The target is an NTR domain-containing protein from Dreissena polymorpha.

Target sequence: MNIANVLLALSAGFFWYGEACRCGIVEERDRYCRAEWAMIGNVVSSTVVGNERIYTVIVRLSLKGNTGYAPVQVYTPTEGSVCGVTLDVNKNYLLAGSYLEKRLHLGLCSIAREMTRKEVYIYSPPYC

Starting binder: NLKDYKPLSFEEIEKLLKELGKKDFKEEDMAEVLEKVKKVFASKLSNKEKKKLIKKLEKFIKKSKNKKIKEILRFKINYLKEEIAEDEQ

Predicted starting complex, target first:
């Protein structure tokens, strides 16, 4: 392998990591409509297993897709370079994401928005 | 988002409640219903207005074939009932 091939490969990988943590589509409606699942949930705990952070979430209201019915596990990477999501324990959130290996996954272009008690009840999902 | 909605006046709330009651909504109308409910919920409601809203939401639940929308509306009804009960004690 010559030096030019190695540099090209490294450059491609470096650009991939930079773009992986930036969502160019910022509107919550579009993020919601692209998500495979959505819920209003209360985060009750987190743990780290290897490179994954696993949140235990009580599903208060399932909005879209198959979220299960509380409590459920929601997965996100621990490393910032792969767009992990940090959630606070004992908080309500609007969560929306994708399935990864049949798991509820939060990452790029996910929704993870803290909600007040009133917001939990007045929120209505957009029509997609 | 709540911050994108300003409170409605008493007259505006009454108008929206009347609009929710006058149309025979079908499944394709549910997006419009959810938007109107969102605006009403972002406003401060009297117990009389909460009771009117509950009745209209129950009517829409009977007509809807979408299980997720039914669950959303039931969730909102339970909240209104709890607020009324707390206030009338």
């Amino acid at each position: 392998m010559n030096i030019a091939n190695v540099l090209l490969a490294l450059s491609a990988g470096f650009f991939w990591y930079g773009e992986a943590c930036r969502c160019g589509i910022v509107e919550e409606r579009d993020r919601y409509c692209r998500a495979e699942w959505a819920m209003i949930g209360n985060v009750v705990s987190s743990t780290v297993v290897g490179n994954e952070r696993i949140y235990t979430v009580i599903v208060r209201l399932s909005l879209k897709g198959n979220t299960g019915y509380a409590p459920v596990q929601v997965y996100t990477p621990t490393e910032g370079s792969v767009c992990g999501v940090t959630l606070d324990v004992n908080k309500n959130y609007l969560l929306a994401g994708s399935y990864l290996e049949k798991r509820l996954h939060l990452g790029l272009c996910s929704i993870a928005r803290e909600m007040t008690r009133k917001e939990v009840y007045i929120y209505s999902p957009p029509y997609c | 988002n709540l911050k994108d909605y300003k409170p409605l006046s008493f007259e505006e709330i009454e108008k929206l409640l009347k609009e929710l009651g006058k149309k025979d909504f079908k499944e394709e109308d549910m997006a419009e219903v959810l938007e109107k409910v969102k605006k009403v919920f972002a406003s401060k409601l009297s117990n009389k207005e909460k009771k009117k809203l509950i009745k209209k939401l129950e009517k829409f639940i009977k007509k809807s074939k979408n299980k997720k929308i039914k669950e959303i509306l039931r969730f909102k009804i339970n909240y209104l009932k709890e607020e009324i009960a707390e206030d009338e004690q």

All structures and binding changes here come from computer prediction, not from laboratory measurement.

The first step makes two swaps in the starting binder, our template for now: Phe41 to Tyr and Ile72 to Val. Loop residue Phe41 rests on the target's Ile122, and Ile72, in helix 4, on its Leu61, Leu63 and Pro125. True or false: the variant is predicted to bind less tightly than the template? False; it binds more tightly in the model and becomes the template. The pose shifts, bringing Tyr41 against target Tyr121 and the binder's Glu27 to target Lys64 and Gly65, while Val72 only grazes Leu61. The new seating may explain the gain, but neither swap can be credited alone.

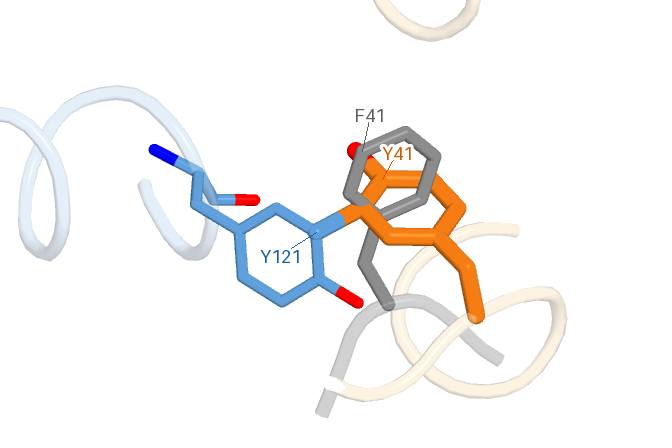
Phe41 to Tyr near target Tyr121, with the old binder laid onto the new pose, the old side chain gray, the new one orange and the target blue. Each close-up shows one of several predicted models, with close polar atoms joined by dashes; the text follows the consensus of the predictions, so the two can differ.

Next come Glu32 to Val and Phe75 to Asn. Glu32, in helix 2, touches target Tyr127, and Phe75, in helix 4, lies against Arg60, Leu61 and Val120. True or false: these swaps make a weaker predicted binder? True, far weaker, and we discard them. No reliable pose emerges. Losing a large ring from a mostly hydrophobic patch is a plausible cause, though Val32 may contribute.

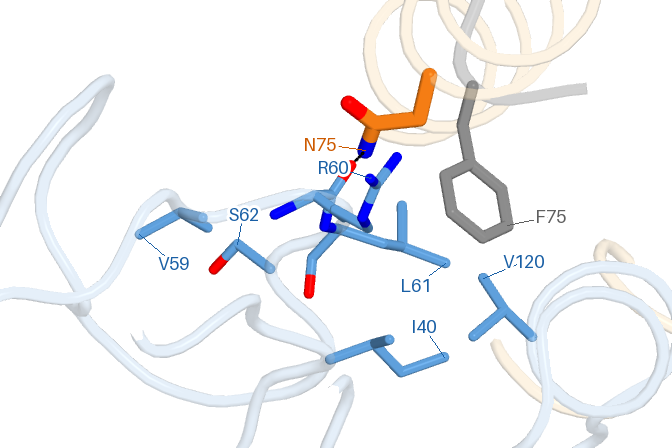
Phe75 to Asn, with target Ile40, Arg60, Leu61, Ser62 and Val120.

Lys68, in helix 4, only brushes target Ser62. Is the predicted effect of Lys68 to Ile enhancing, neutral or detrimental? Strongly enhancing, and this is the new template. Ile68 has no lasting contact with the target, but the binder's Glu27 gains a hydrogen bond to the backbone of target Asn66. The benefit seems indirect; perhaps removing a flexible, charged side chain lets this edge settle.

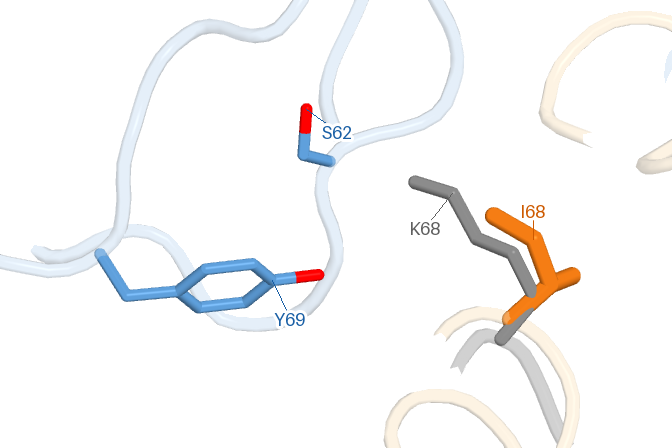
Lys68 to Ile, with target Ser62 and Tyr69.

Now take Tyr41 to Lys, Glu71 to Trp and Phe75 to Gln. Tyr41 contacts target Tyr121 and hydrogen-bonds to its backbone, Glu71 in helix 4 hydrogen-bonds to Tyr69, and Phe75 covers Ile40, Arg60, Leu61 and Val120. Is this variant expected to bind less tightly? Yes, much less, so the template stays. The model cannot place it with confidence. Again a polar residue replaces Phe75, but the other swaps could share the blame.

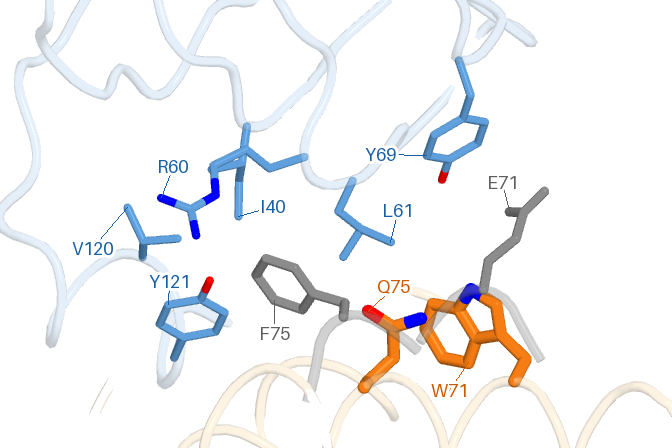
Glu71 to Trp and Phe75 to Gln, laid onto the earlier pose, with target Leu61, Tyr69, Val120 and Tyr121.

Does Glu71 to Gln, which removes the charge from target Tyr69's hydrogen-bond partner, weaken predicted binding? No, it hardly shifts, and the swap is not adopted. Gln71 still leans on Tyr69 without the hydrogen bond, suggesting that neither bond nor charge is essential.

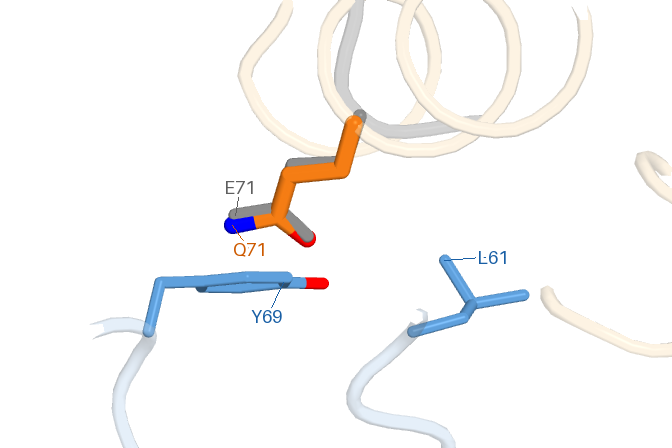
Glu71 to Gln, with target Leu61 and Tyr69.

This step pairs Glu71 to Gln, beside target Tyr69, with Ala31 to Pro in helix 2, where the alanine meets target Pro125 and Tyr127. How would you classify the effect on predicted affinity? Neutral, leaving the template unchanged. Pro31 also reaches Pro126, and the binder's Lys76 settles against target Tyr121. Proline's ring seems to fit this proline-rich surface, but extra contact need not bring a gain.

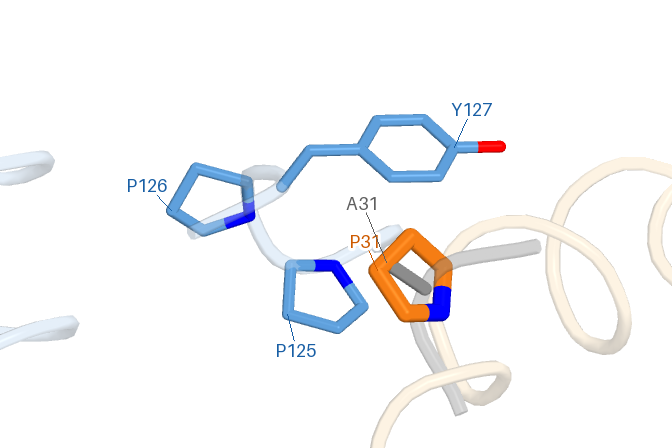
Ala31 to Pro, with target Pro125, Pro126 and Tyr127.

The binder's terminal Asn1 has no stable contact with the target. True or false: the Asn1 to Asp variant is predicted to bind less tightly? False; binding is roughly equal, and we keep Asn. Asp1 makes no lasting contact either, so its charge probably has little to act on.

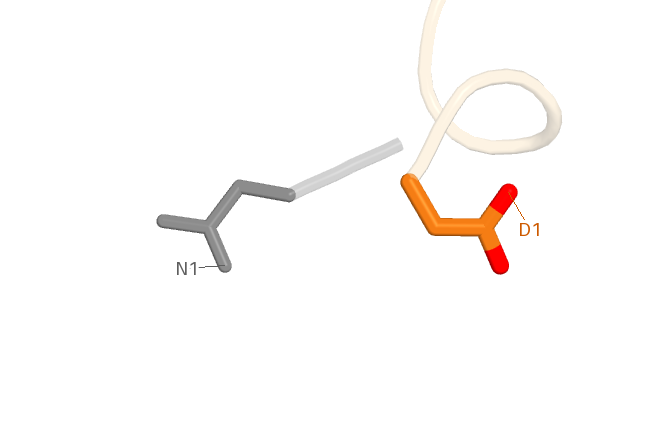
Asn1 to Asp, with no target residue close enough to draw.

Consider Leu2 to Ala, Glu27 to His and Lys76 to Arg. Leu2 touches target Lys118 and Ile122. Glu27, in helix 2, lies along Lys64 and hydrogen-bonds to the backbone of Gly65 and Asn66, while Lys76, in helix 4, bonds to the backbone of Tyr121. Do these swaps make a weaker predicted binder? They do, and are dropped. Ala2 and Arg76 have no steady partners, and the binder's Tyr41 stops resting on Tyr121. His27 keeps Gly65 but trades its bond to Asn66 for bonding to Ser62. Any of these changes could account for the loss.

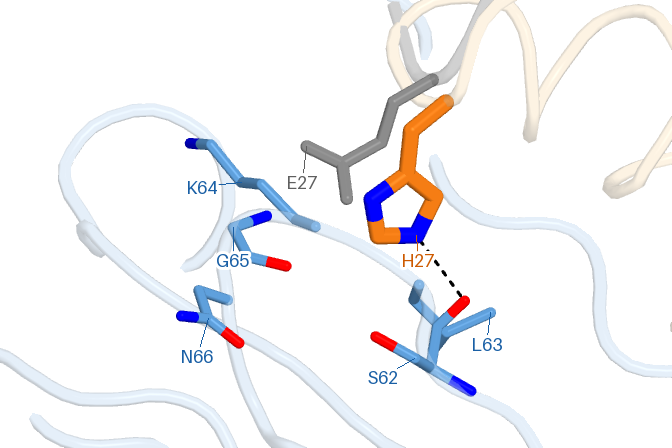
Glu27 to His, with the target stretch from Ser62 to Asn66.

Glu82, in helix 4, forms a salt bridge with target Arg60. Should we expect Glu82 to Lys to be enhancing, neutral or detrimental? Severely detrimental in the prediction, so Glu82 stays. The variant has no trustworthy pose. Reversing the charge probably turns attraction to the arginine into repulsion.

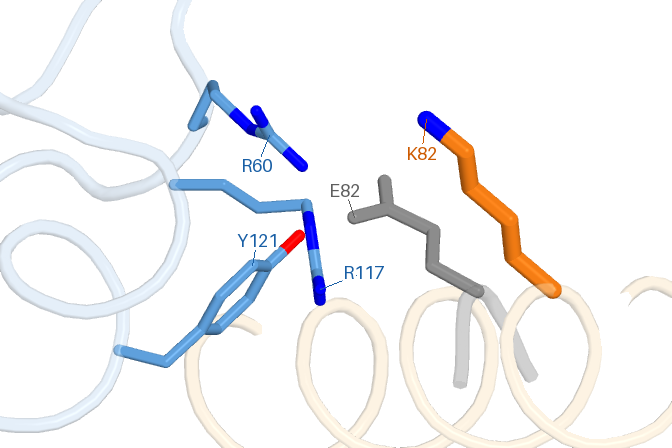
Glu82 to Lys, laid onto the earlier pose, with target Arg60, Arg117 and Tyr121.

Met30, in helix 2, nestles against target Leu63. True or false: the Met30 to Ile variant is predicted to bind less tightly? True, by a large margin, and it is set aside. Ile30 still touches Leu63, but hydrogen bonds vanish between binder Glu27 and target Asn66, and between binder Glu71 and target Tyr69. Hydrophobicity alone seems insufficient; methionine's flexible, unbranched chain may let its neighbours sit properly.

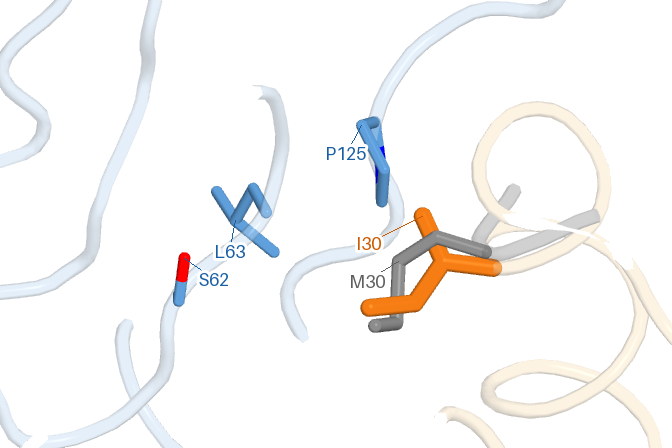
Met30 to Ile, with target Ser62, Leu63 and Pro125.

What about Glu27 to Ala with Met30 to Phe? Glu27 holds the target's Lys64 to Asn66 stretch, and Met30 meets Leu63. Does predicted binding weaken? Yes, greatly, and neither swap is kept. Ala27 loses hold of the target, and although Phe30 reaches both Leu61 and Leu63, the binder's Glu71 comes away from Tyr69. Lost hydrogen bonds and a bulky, rigid ring may both contribute.

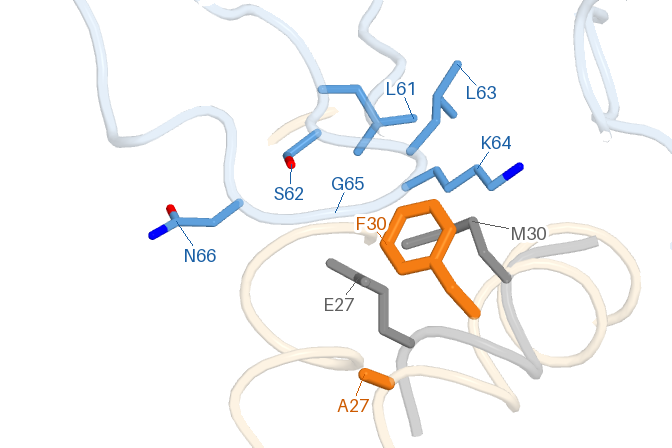
Met30 to Phe and Glu27 to Ala, with the target stretch from Leu61 to Asn66.

The next step combines Ala31 to Pro, Tyr41 to Pro and Glu71 to Gln. The old residues meet target Pro125 and Tyr127, Tyr121, and Tyr69, respectively. Is the predicted effect enhancing, neutral or detrimental? Enhancing, and all three enter the template. Pro31 and Gln71 make the same contacts as when they were neutral together, so Pro41 makes the difference in this background. The backbone of binder Val40 and Pro41 now hydrogen-bonds to target Tyr121, and Ala42 lies against it. Proline may hold the loop in a shape that suits this tyrosine.

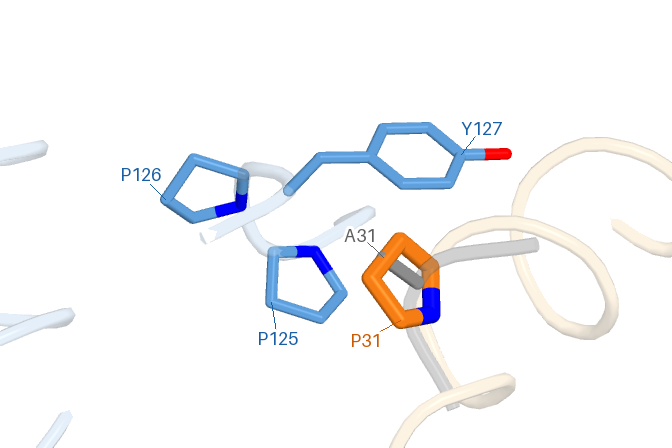
Ala31 to Pro, with target Pro125, Pro126 and Tyr127.

Now try Lys39 to Arg and Asn66 to Asp in the binder's loops, with Phe60 to Glu in helix 3. None of the old residues steadily touches the target. Is the variant expected to bind less tightly? Yes, far less, and it is discarded. No dependable pose is found. The contacts offer no explanation, though replacing a hydrophobic ring with a charge could disturb the binder's own fold.

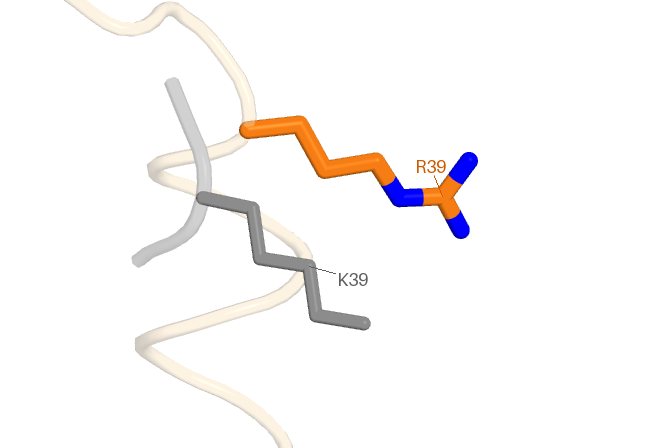
Lys39 to Arg, laid onto the earlier pose, with no target residue close enough to draw.

Take Glu27 to His alone, at the position that grips target Lys64, Gly65 and Asn66. True or false: it makes a weaker predicted binder? True, so Glu27 remains. His27 touches Ser62, Leu63 and Lys64 and bonds to the backbone of Ser62, but the bonds to Gly65 and Asn66 are gone. A carboxylate probably suits that loop better, since it can accept hydrogen bonds from neighbouring backbone amides.

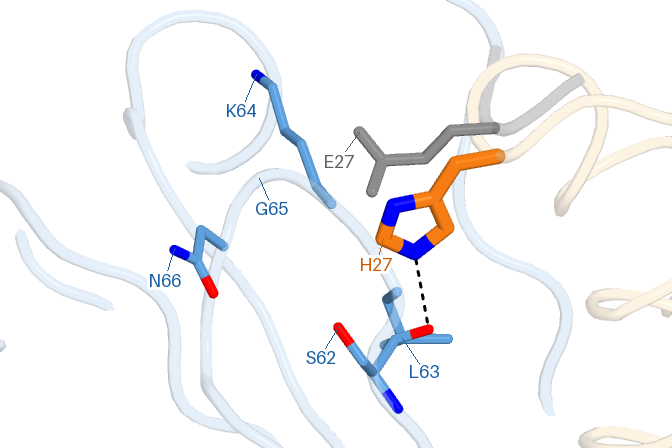
Glu27 to His, with target Ser62, Leu63, Lys64, Gly65 and Asn66.

Lys56 to Phe and Phe60 to Glu both alter helix 3, at positions without steady target contact. How would you classify their predicted effect? Detrimental, and the template stands. Neither new residue engages the target, yet the binder's Pro41 and Ala42 lose Tyr121, while Gln71 gains target Leu61 and Ser62. A change within the binder may be passed on to its binding face.

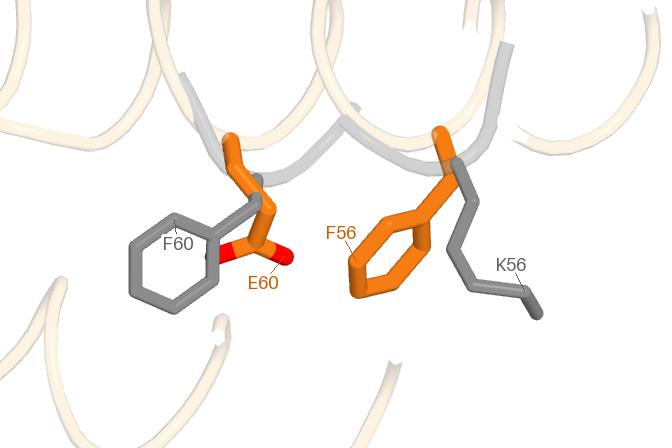
Lys56 to Phe and Phe60 to Glu, with no target residue close enough to draw.

With only Lys56 to Phe, at that same position off the interface, is the variant predicted to bind less tightly? It is, and Lys56 stays. Phe56 makes no lasting target contact, but binder Glu27 loses target Asn66, Met30 loses Leu63, and Gln71 moves from Tyr69 to Leu61 and Ser62. This swap is thus enough to do harm, apparently indirectly.

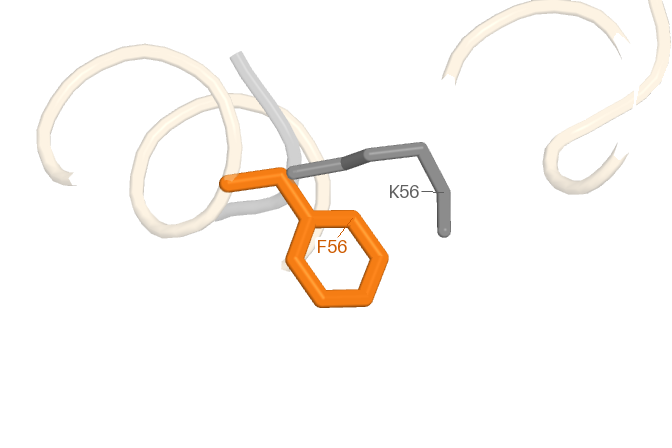
Lys56 to Phe, with no target residue near enough to show.

Glu86, in helix 4, forms a salt bridge with target Arg117. True or false: Glu86 to Gln weakens predicted binding? False; it barely changes, and the swap is not adopted. Gln86 only skims Arg117, but the binder's Glu82 picks up a salt bridge to it, which may compensate.

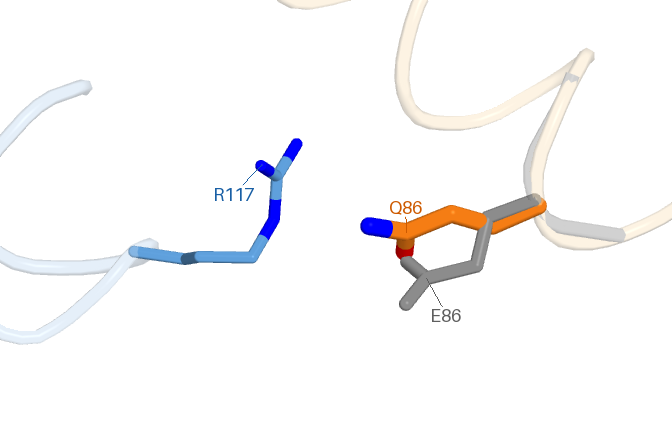
Glu86 to Gln, with target Arg117.

Now combine Phe75 to Trp, Tyr79 to Lys and Glu86 to Gln, all in helix 4. Phe75 sits on target Arg60, Leu61 and Val120, Tyr79 lies against Arg117 and Tyr121, and Glu86 pairs with Arg117. Is the predicted effect enhancing, neutral or detrimental? Strongly detrimental, so none is kept. The model finds no convincing pose. Since Gln86 alone was neutral, suspicion falls on the others: tryptophan may be too large, and lysine gives up aromatic packing while bringing positive charge near Arg117.

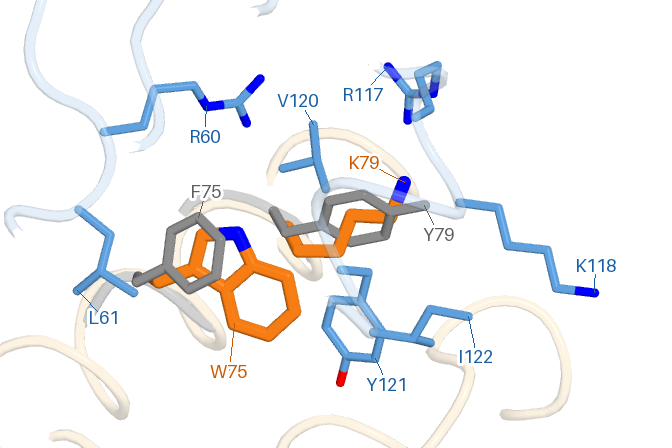
Phe75 to Trp and Tyr79 to Lys, laid onto the earlier pose, with target Arg60, Leu61, Arg117, Val120 and Tyr121.

The best design is the template carrying Pro31, Pro41, Ile68, Gln71 and Val72. It has a confidently modelled interface and is predicted to bind far better than the start.

Final binder: NLKDYKPLSFEEIEKLLKELGKKDFKEEDMPEVLEKVKKVPASKLSNKEKKKLIKKLEKFIKKSKNKIIKQVLRFKINYLKEEIAEDEQ

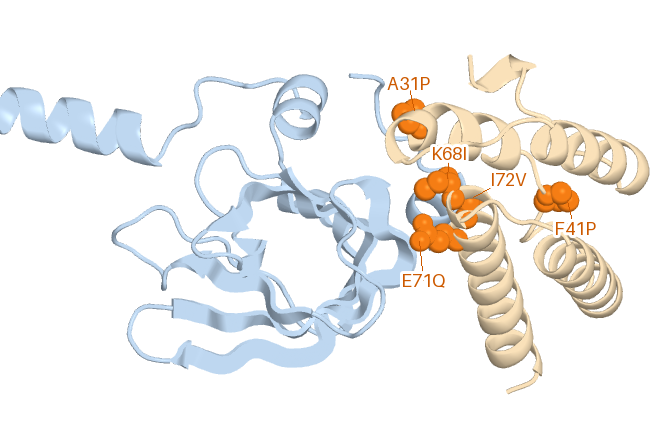
The final complex, with the target pale blue, the binder pale orange and side chains that differ from the start as orange spheres.

So what does this target want? The predictions favor hydrophobic cover for its Leu61, Leu63 and Val120, supplied by binder Met30, Leu34 and Phe75. Methionine beats isoleucine at 30, and every variant replacing Phe75 fared badly, though each carried other swaps. Target Tyr121 is enclosed by binder Lys76, Tyr79 and the loop around Pro41, while Pro31 fits the target's Pro125 to Tyr127 stretch.

Around that core, the predictions favor acidic side chains: binder Glu27 for the backbone of target Gly65 and Asn66, Glu82 for Arg60, and Glu83 and Glu86 for Arg117, although 86 tolerates glutamine, as does 71. Isoleucine is preferred to lysine at 68. They argue against a positive charge at 82, histidine at 27, and casual changes to helix 3, which can weaken predicted binding without touching the target.